# Editing a minibinder against Schistocerca replication protein A

The target is the replication protein A 70 kDa DNA-binding subunit-like protein from Schistocerca, possibly a single domain of it.

Target sequence: MSTFPAAEYTPPQPKLKICPVAKLSPYREVWVIKARVENKTIQLISNQKGEWRLFSVKLVDESGEIKATAFNQVCDKFYGLITEGREYFISQCKLKPENKRYSEVNHDYQMTFTNQTIVIPVTSPGETFT

Starting binder: QKTFEEIFLELLAEYQRVMREIAERAKKGKGKNKKSKYYKYYKKKKRQVYRRIMNLLYANYYQ

This is the structural model for those sequences.
Amino acid sequence: MSTFPAAEYTPPQPKLKICPVAKLSPYREVWVIKARVENKTIQLISNQKGEWRLFSVKLVDESGEIKATAFNQVCDKFYGLITEGREYFISQCKLKPENKRYSEVNHDYQMTFTNQTIVIPVTSPGETFT
Amino acid sequence: QKTFEEIFLELLAEYQRVMREIAERAKKGKGKNKKSKYYKYYKKKKRQVYRRIMNLLYANYYQ
Repeated sequence: MSTFPAAEYTPPQPKLKICPVAKLSPYREVWVIKARVENKTIQLISNQKGEWRLFSVKLVDESGEIKATAFNQVCDKFYGLITEGREYFISQCKLKPENKRYSEVNHDYQMTFTNQTIVIPVTSPGETFT
Repeated sequence: QKTFEEIFLELLAEYQRVMREIAERAKKGKGKNKKSKYYKYYKKKKRQVYRRIMNLLYANYYQ
């Protein structure tokens, strides 16, 4: 007779594990990074297939850097939430191979923000939320 | 009393743990049908934790 795991019996002190940016890959299904935002740009792209709006950033930690891009409605959602020079915990982005022809970063992969992406501001020492 | 940041980081850690449980059960996927209640339980818990995180974010950061 098997039973469900008790939700109230989860470990009392789960520890957040931060993944180094350099270790990001599509084969890591569960990751959280702590990264500073650099080189935030926004652009409108028009071609025969239509118009896209996007922003891109470079996400940087002590291990490396990775390009991250948000398109269209996802761009609208996150553009105002992500400030250049600020640090964030980020999770739930989609990873795919970096296009080496256009690459401005030293990383095998790039990221795309999604509707499920979690972005949490890192607070400075001494700051509290209420 | 816990600060808002402490609560937030605890929720993110719990989300990470639940995501790991789902991934581990997917790796054992040959028993998907017979293990569906544990998989379903963790998927429901994932949604609950995610919703709590997002409620906090929209109340304090997201518009």

All structures and outcomes here are computed predictions, and none comes from an assay.

## Mutant 1

How does A13G+A23L compare with the starting design in affinity?

Result: It is predicted to fall far short. The binder's Ala13 sits against target Pro14, Lys15 and Leu16, while its Ala23 only grazes target Glu29. The mutant cannot be placed reliably. Glycine may cost both packing and helix stability, but neither edit is tested alone.

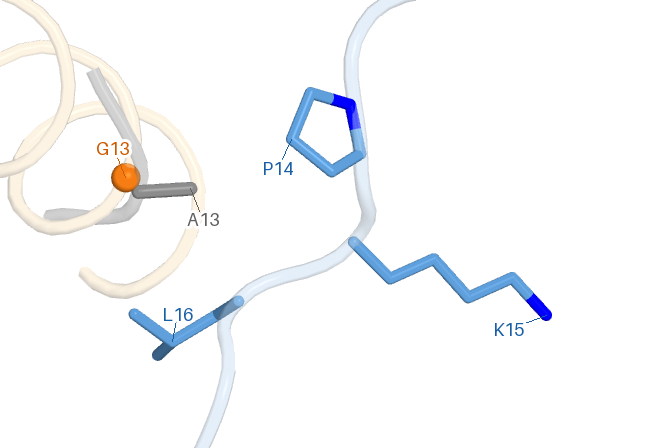
A13G beside target Pro14, Lys15 and Leu16, with the old side chain gray, the new orange and target residues blue. These views use one predicted model apiece and draw its polar contacts as dashes; the discussion ignores those that don't recur across predictions.

## Mutant 2

What is Y38R+Y61K likely to do to binding?

Result: It is expected to diminish it greatly. The binder's Tyr38 rests on target Phe4, and its Tyr61 on target Pro121 and Phe129. No dependable complex emerges after the edits, perhaps because charged side chains suit these nonpolar partners poorly.

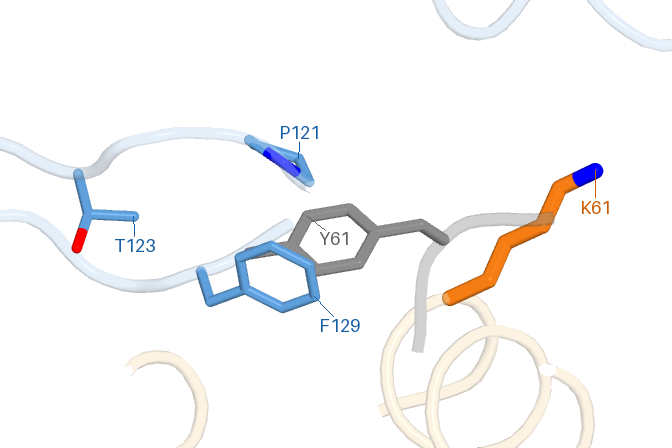
Y61K near target Pro121, Thr123 and Phe129.

## Mutant 3

How does A13R+Y58V+Y62F stack up against the starting design?

Result: Far behind in predicted binding, with no trustworthy placement. Binder position 62, which touches target Leu81, loses the hydroxyl that presumably makes its hydrogen bond to the target's Val119 backbone. Arginine may also crowd position 13. The original Tyr58 only brushes target Lys77.

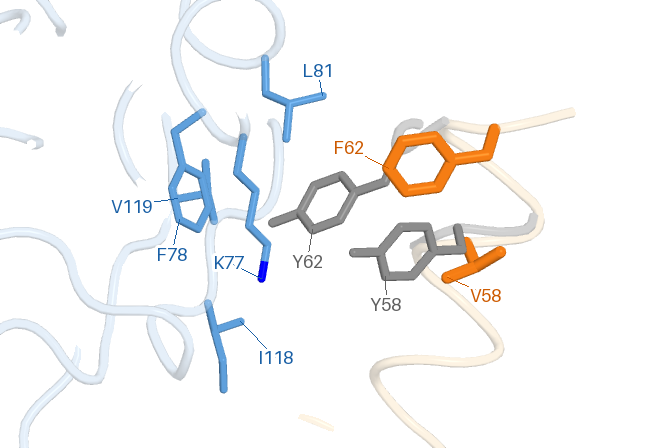
Y62F and Y58V overlaid on the earlier pose, near target Lys77, Leu81 and Val119.

## Mutant 4

Is L9V+Y15H+R20E any cause for concern about binding?

Result: No, it is predicted to enhance it. The binder's Arg20 faces a like charge in target Lys17, whereas Glu20 forms a salt bridge with it and also meets target Val30. Binder Val9 keeps target Phe89 and adds Leu16, and Leu12 gains target Val32, though His15 makes lighter contact than tyrosine with target Gln92 and Ile118. Turning repulsion into attraction plausibly helps, but is not isolated. All three edits carry forward.

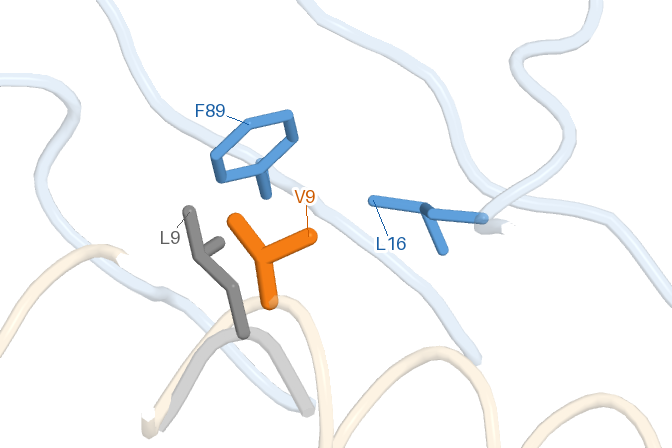
L9V beside target Leu16 and Phe89.

## Mutant 5

Does A13R+R17Q+K46A leave affinity intact?

Result: No, predicted affinity drops. Binder Arg13 keeps target Lys15 but loses Pro14 and Leu16, and Gln17 scarcely reaches Pro14. Binder position 46 gives up a faint touch on target Gln92, and Tyr62 loses its backbone hydrogen bond. Poorer packing on the target's Pro14 loop may outweigh contacts gained elsewhere.

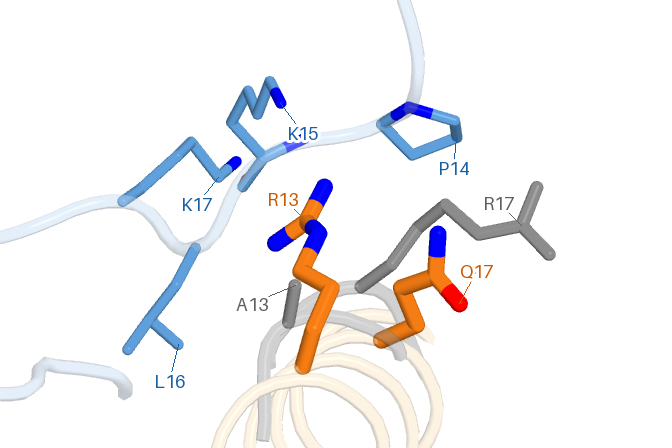
A13R and R17Q along target Pro14 to Lys17.

## Mutant 6

How does V9I+L12F+Q63V compare with the best design so far?

Result: It falls short in modelled affinity. The binder's Leu12 nestles among target Leu16, Val32, Phe89, Ile118 and Ile120. Phenylalanine trades the last three for Val30, Trp31 and Ser91, and the binder shifts, suggesting that the ring is too bulky. Binder Ile9 keeps valine's partners, and position 63 makes no lasting contact.

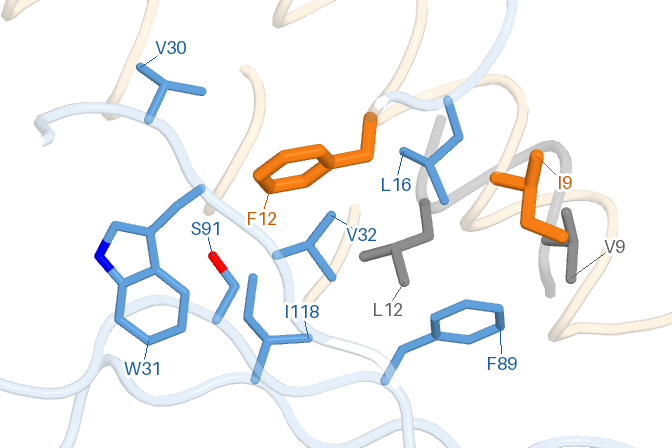
L12F and V9I among target Leu16, Trp31, Val32 and Phe89.

## Mutant 7

What is the likely effect of F8Y+A13S?

Result: A large predicted loss of binding. Binder Tyr8 still meets target Ile120, while Ser13 keeps target Pro14 and Leu16 but loses Lys15. The binder's Tyr62 also loses its hydrogen bond. Both edits put hydroxyls against nonpolar surfaces, where shedding water may be costly.

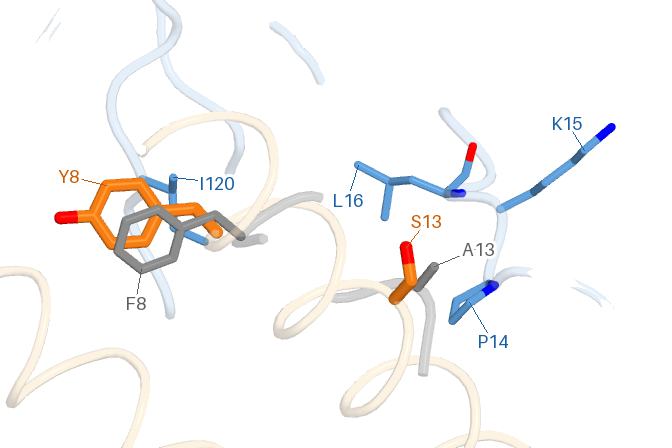
A13S and F8Y with target Pro14, Leu16 and Ile120.

## Mutant 8

Where does E5Q+K45R stand against the best design so far?

Result: Ahead in computed binding. The binder's Glu5 only skims target Val122 and Thr123, whereas Gln5 hydrogen-bonds to the Thr123 backbone. An amide can donate a hydrogen bond, which a carboxylate cannot. Binder position 45 stays off the target, so E5Q is the likelier contributor. Both edits carry forward.

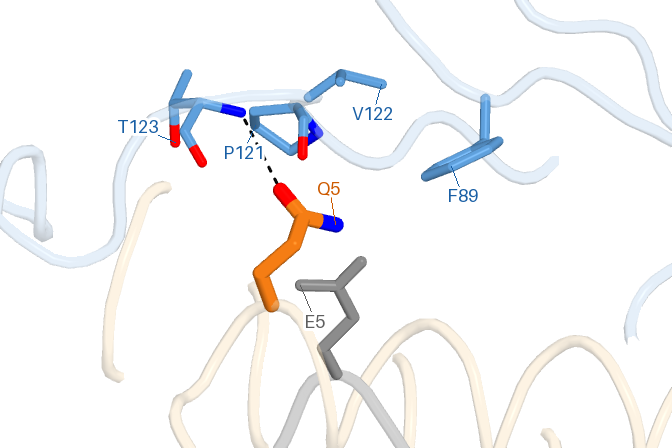
E5Q near target Val122 and Thr123.

## Mutant 9

Is there reason to worry about E14A+A59E?

Result: Yes, binding is predicted to worsen. Binder position 14 grazes target Pro14 either way, and position 59 has no stable partner. The binder's Met54 loses target Ile118 while its Tyr61 gains target Phe129. These contacts do not clearly explain the loss.

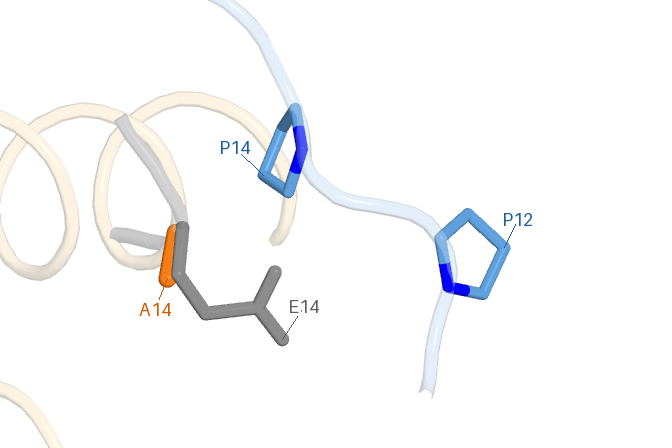
E14A near target Pro12 and Pro14.

## Mutant 10

Does F8I+L57Y preserve affinity?

Result: No, computed affinity falls. Both positions still touch target Ile120, and Tyr57 adds target Pro121. However, binder Leu12 loses target Val32, and binder Tyr62 its hydrogen bond. Reshaping the side chains around Ile120 may disturb the wider fit.

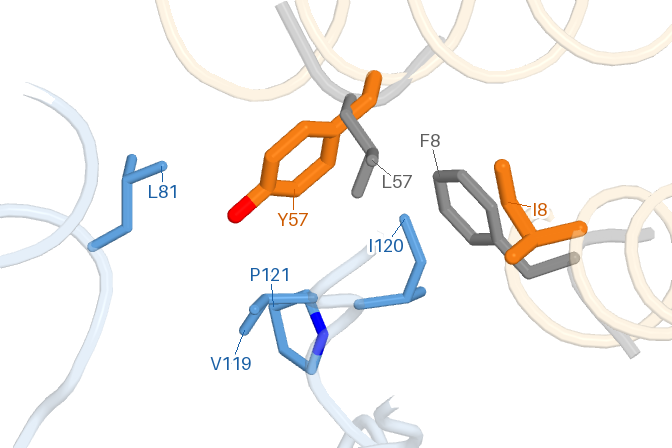
L57Y and F8I around target Ile120 and Pro121.

## Mutant 11

How does A13W+E20Y+K37N compare with the best design so far?

Result: It falls far short in predicted affinity, and its placement is uncertain. Tryptophan probably overfills alanine's space beside target Pro14 and Leu16, and tyrosine cannot keep the salt bridge to target Lys17. Binder Lys37 has no steady contact to lose.

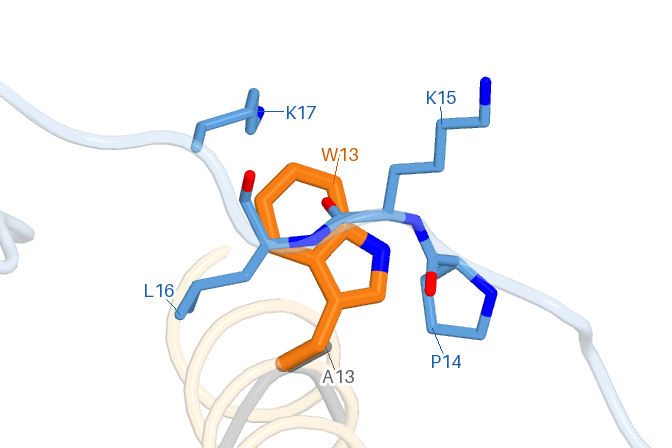
A13W overlaid on the earlier pose, along target Pro14 to Lys17.

## Mutant 12

What is Q5V+E14M likely to do to binding?

Result: It is expected to weaken it sharply. Binder Val5 loses the hydrogen bond to target Thr123, and Met14 only brushes target Pro14, as glutamate does. A new bond from binder Tyr61 to the target's Leu81 backbone apparently cannot compensate.

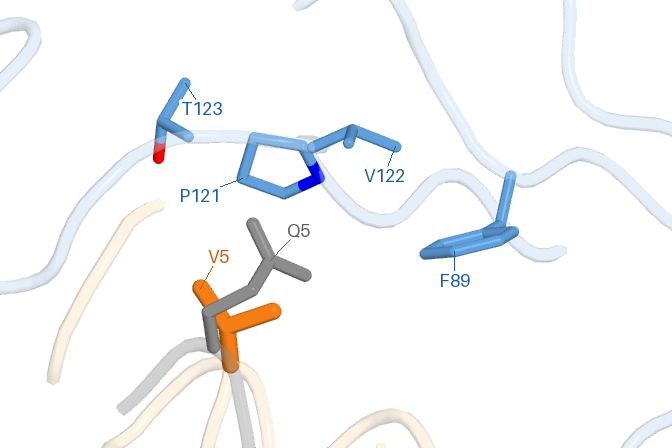
Q5V near target Pro121 and Thr123.

## Mutant 13

How does E14D+Y41K stack up against the best design so far?

Result: Far behind in modelled binding. Neither position has substantial contact before or after. Binder Gln5 and His15 gain contacts, but Tyr50 loses target Ile118 and Tyr62 its bond to target Val119. Aspartate is a poor helix former, so the damage may be indirect.

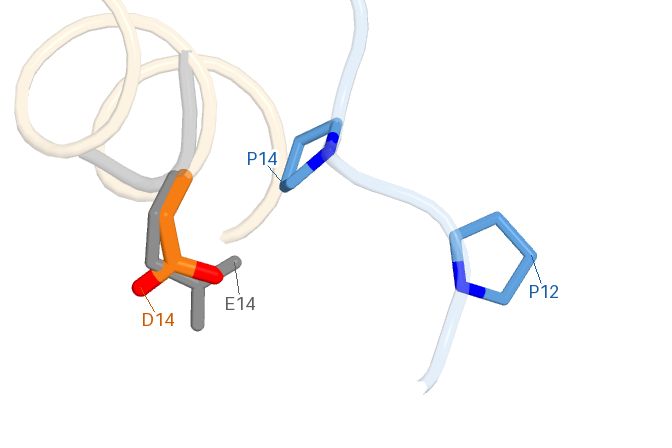
E14D near target Pro12 and Pro14.

## Mutant 14

Should V9F+A13Y+A23K raise concern about binding?

Result: Yes, it is predicted to worsen greatly. Binder Phe9 loses target Phe89, although Tyr13 adds target Lys15 and Lys23 settles on target Val30. The binder moves, breaking its hydrogen bond to target Thr123 and its salt bridge to Lys17. The larger rings may push the helix out of place.

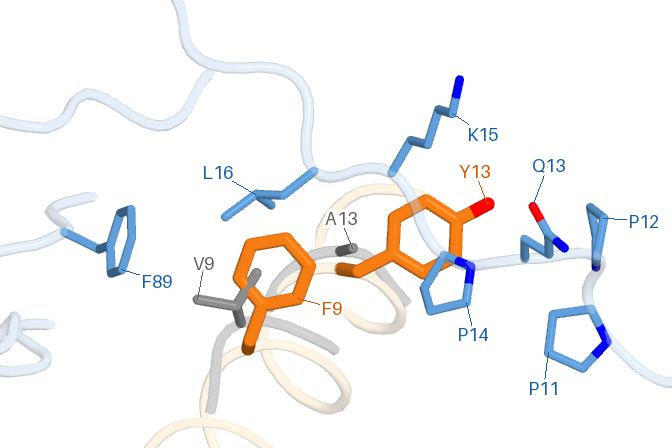
A13Y and V9F beside target Pro14, Leu16 and Phe89.

## Mutant 15

Is affinity unchanged by L12V+Y62E?

Result: No, predicted affinity plunges, and no convincing complex forms. Valine may be too short for leucine's hydrophobic pocket. Glutamate would put a charge by target Leu81 and probably forfeit tyrosine's bond to the Val119 backbone.

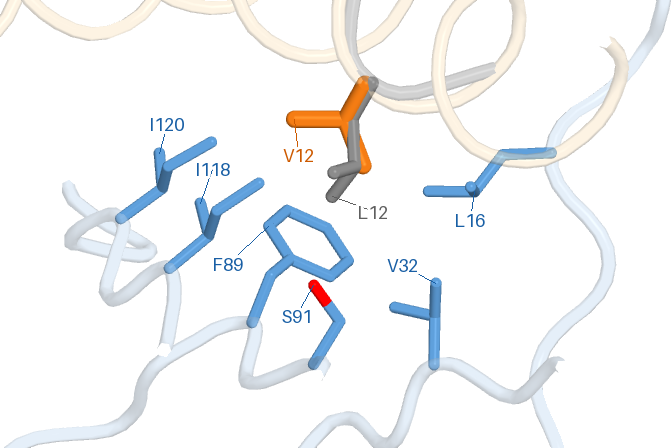
L12V overlaid on the earlier pose, among target Leu16, Val32, Phe89, Ile118 and Ile120.

## Mutant 16

How does T3S+E20D+Y61H compare with the best design so far?

Result: It falls far short in computed affinity. Binder Asp20 hardly reaches target Lys17 and Val30, suggesting that length matters as well as charge. His61 loses target Pro121, and binder position 3 stays out of contact. The binder shifts, and its second helix loses packing against target Leu81, Ile118 and Ile120.

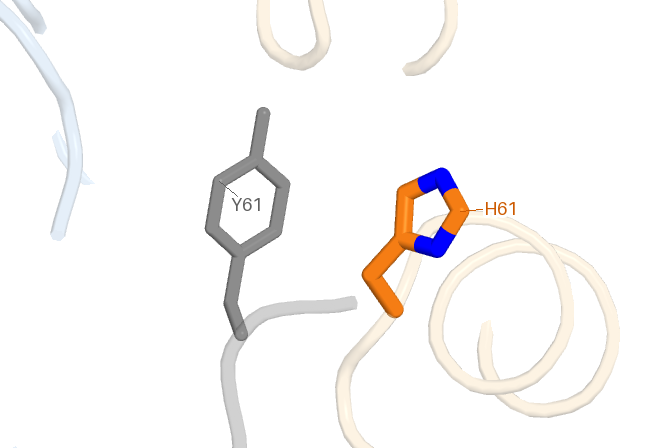
Y61H with the old binder overlaid on the new pose and no target residue near enough to draw.

## Mutant 17

What is the likely effect of A23V+N60Y?

Result: It is predicted to enhance binding. Binder Val23 turns a glancing touch on target Glu29 into packing. Where Asn60 only skims target Phe129, Tyr60 lies against target Pro121 and Thr123. These additions seem to outweigh contacts lost by binder Leu12, Met54 and Tyr61, though their shares are unknown. Both edits carry forward.

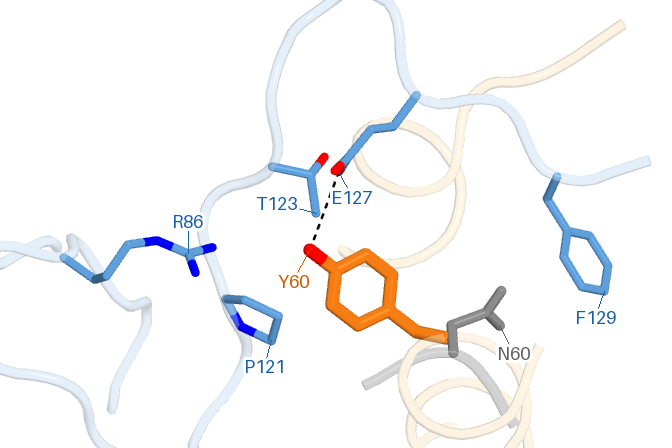
N60Y beside target Pro121, Thr123 and Phe129.

## Mutant 18

Where does R17Y+N33K stand against the best design so far?

Result: Roughly level in predicted binding. Binder Tyr17 rests on target Pro14 as arginine does, and loop position 33 stays off the target.

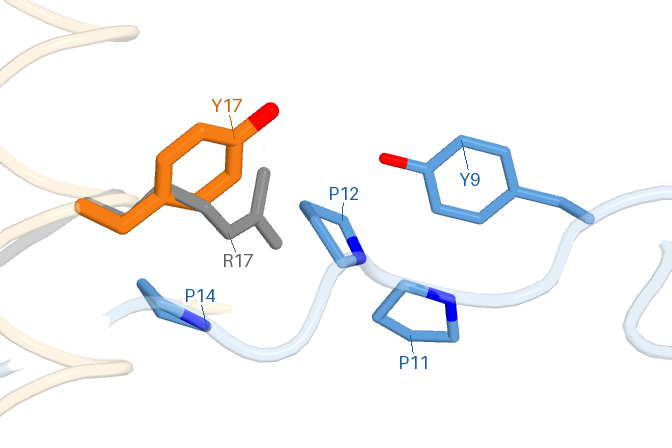
R17Y near target Tyr9, Pro11, Pro12 and Pro14.

## Mutant 19

Is there reason to worry about R17Y+V49A?

Result: No, modelled binding stays about the same. Binder Tyr17 again meets target Pro14, and position 49 has no steady contact either way. That proline seems to accept either a ring or arginine's long chain. Neither R17Y mutant carries forward.

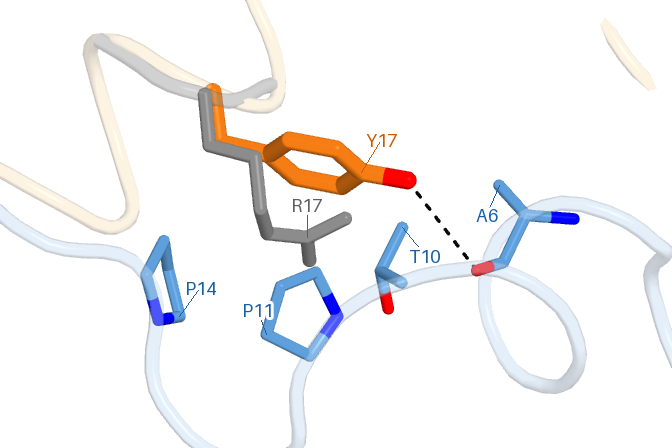
R17Y near target Ala6, Thr10, Pro11 and Pro14.

## What the target wants

The overall best is mutant 17, which carries E5Q+L9V+Y15H+R20E+A23V+K45R+N60Y. It is predicted to bind far better than the start, with a confidently modelled interface.

Final binder: QKTFQEIFVELLAEHQRVMEEIVERAKKGKGKNKKSKYYKYYKKRKRQVYRRIMNLLYAYYYQ

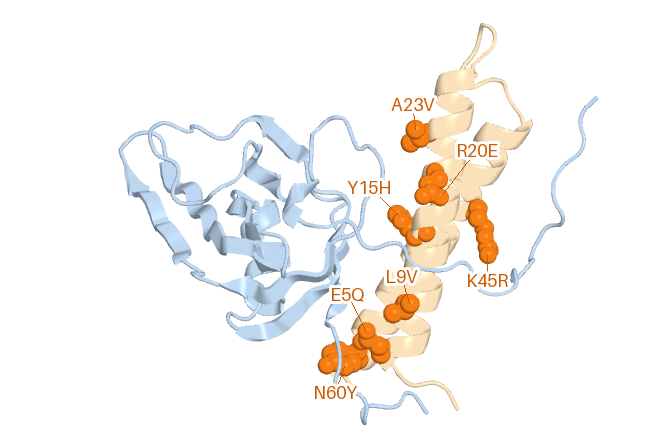
The final complex, with the target pale blue, the binder pale orange and changed side chains as orange spheres.

Because edits always come in groups, preferences at single positions are inferences. On the binder's first helix, the predictions favor a closely fitted nonpolar core: Phe8 on target Ile120, compact Val9 and mid-sized Leu12 against target Leu16 and Phe89, and small Ala13 against the target's Pro14 loop. Polar anchors flank it, with Gln5 bonding to target Thr123 and Glu20 pairing with target Lys17. Further along, Val23 packs against target Glu29.

On the second helix, they favor Tyr60 against target Pro121 and Thr123, and keeping the tyrosines at 61 and 62, although Tyr62 is not among the final model's main contacts.

The predictions argue against replacing binder Ala13, putting rings at 9 or 12, shortening Leu12 or Glu20, removing the amide at 5, or placing charges at 61 or 62. Every mutant that changes binder Glu14 also fares worse, so a residue with little contact is not necessarily free to change.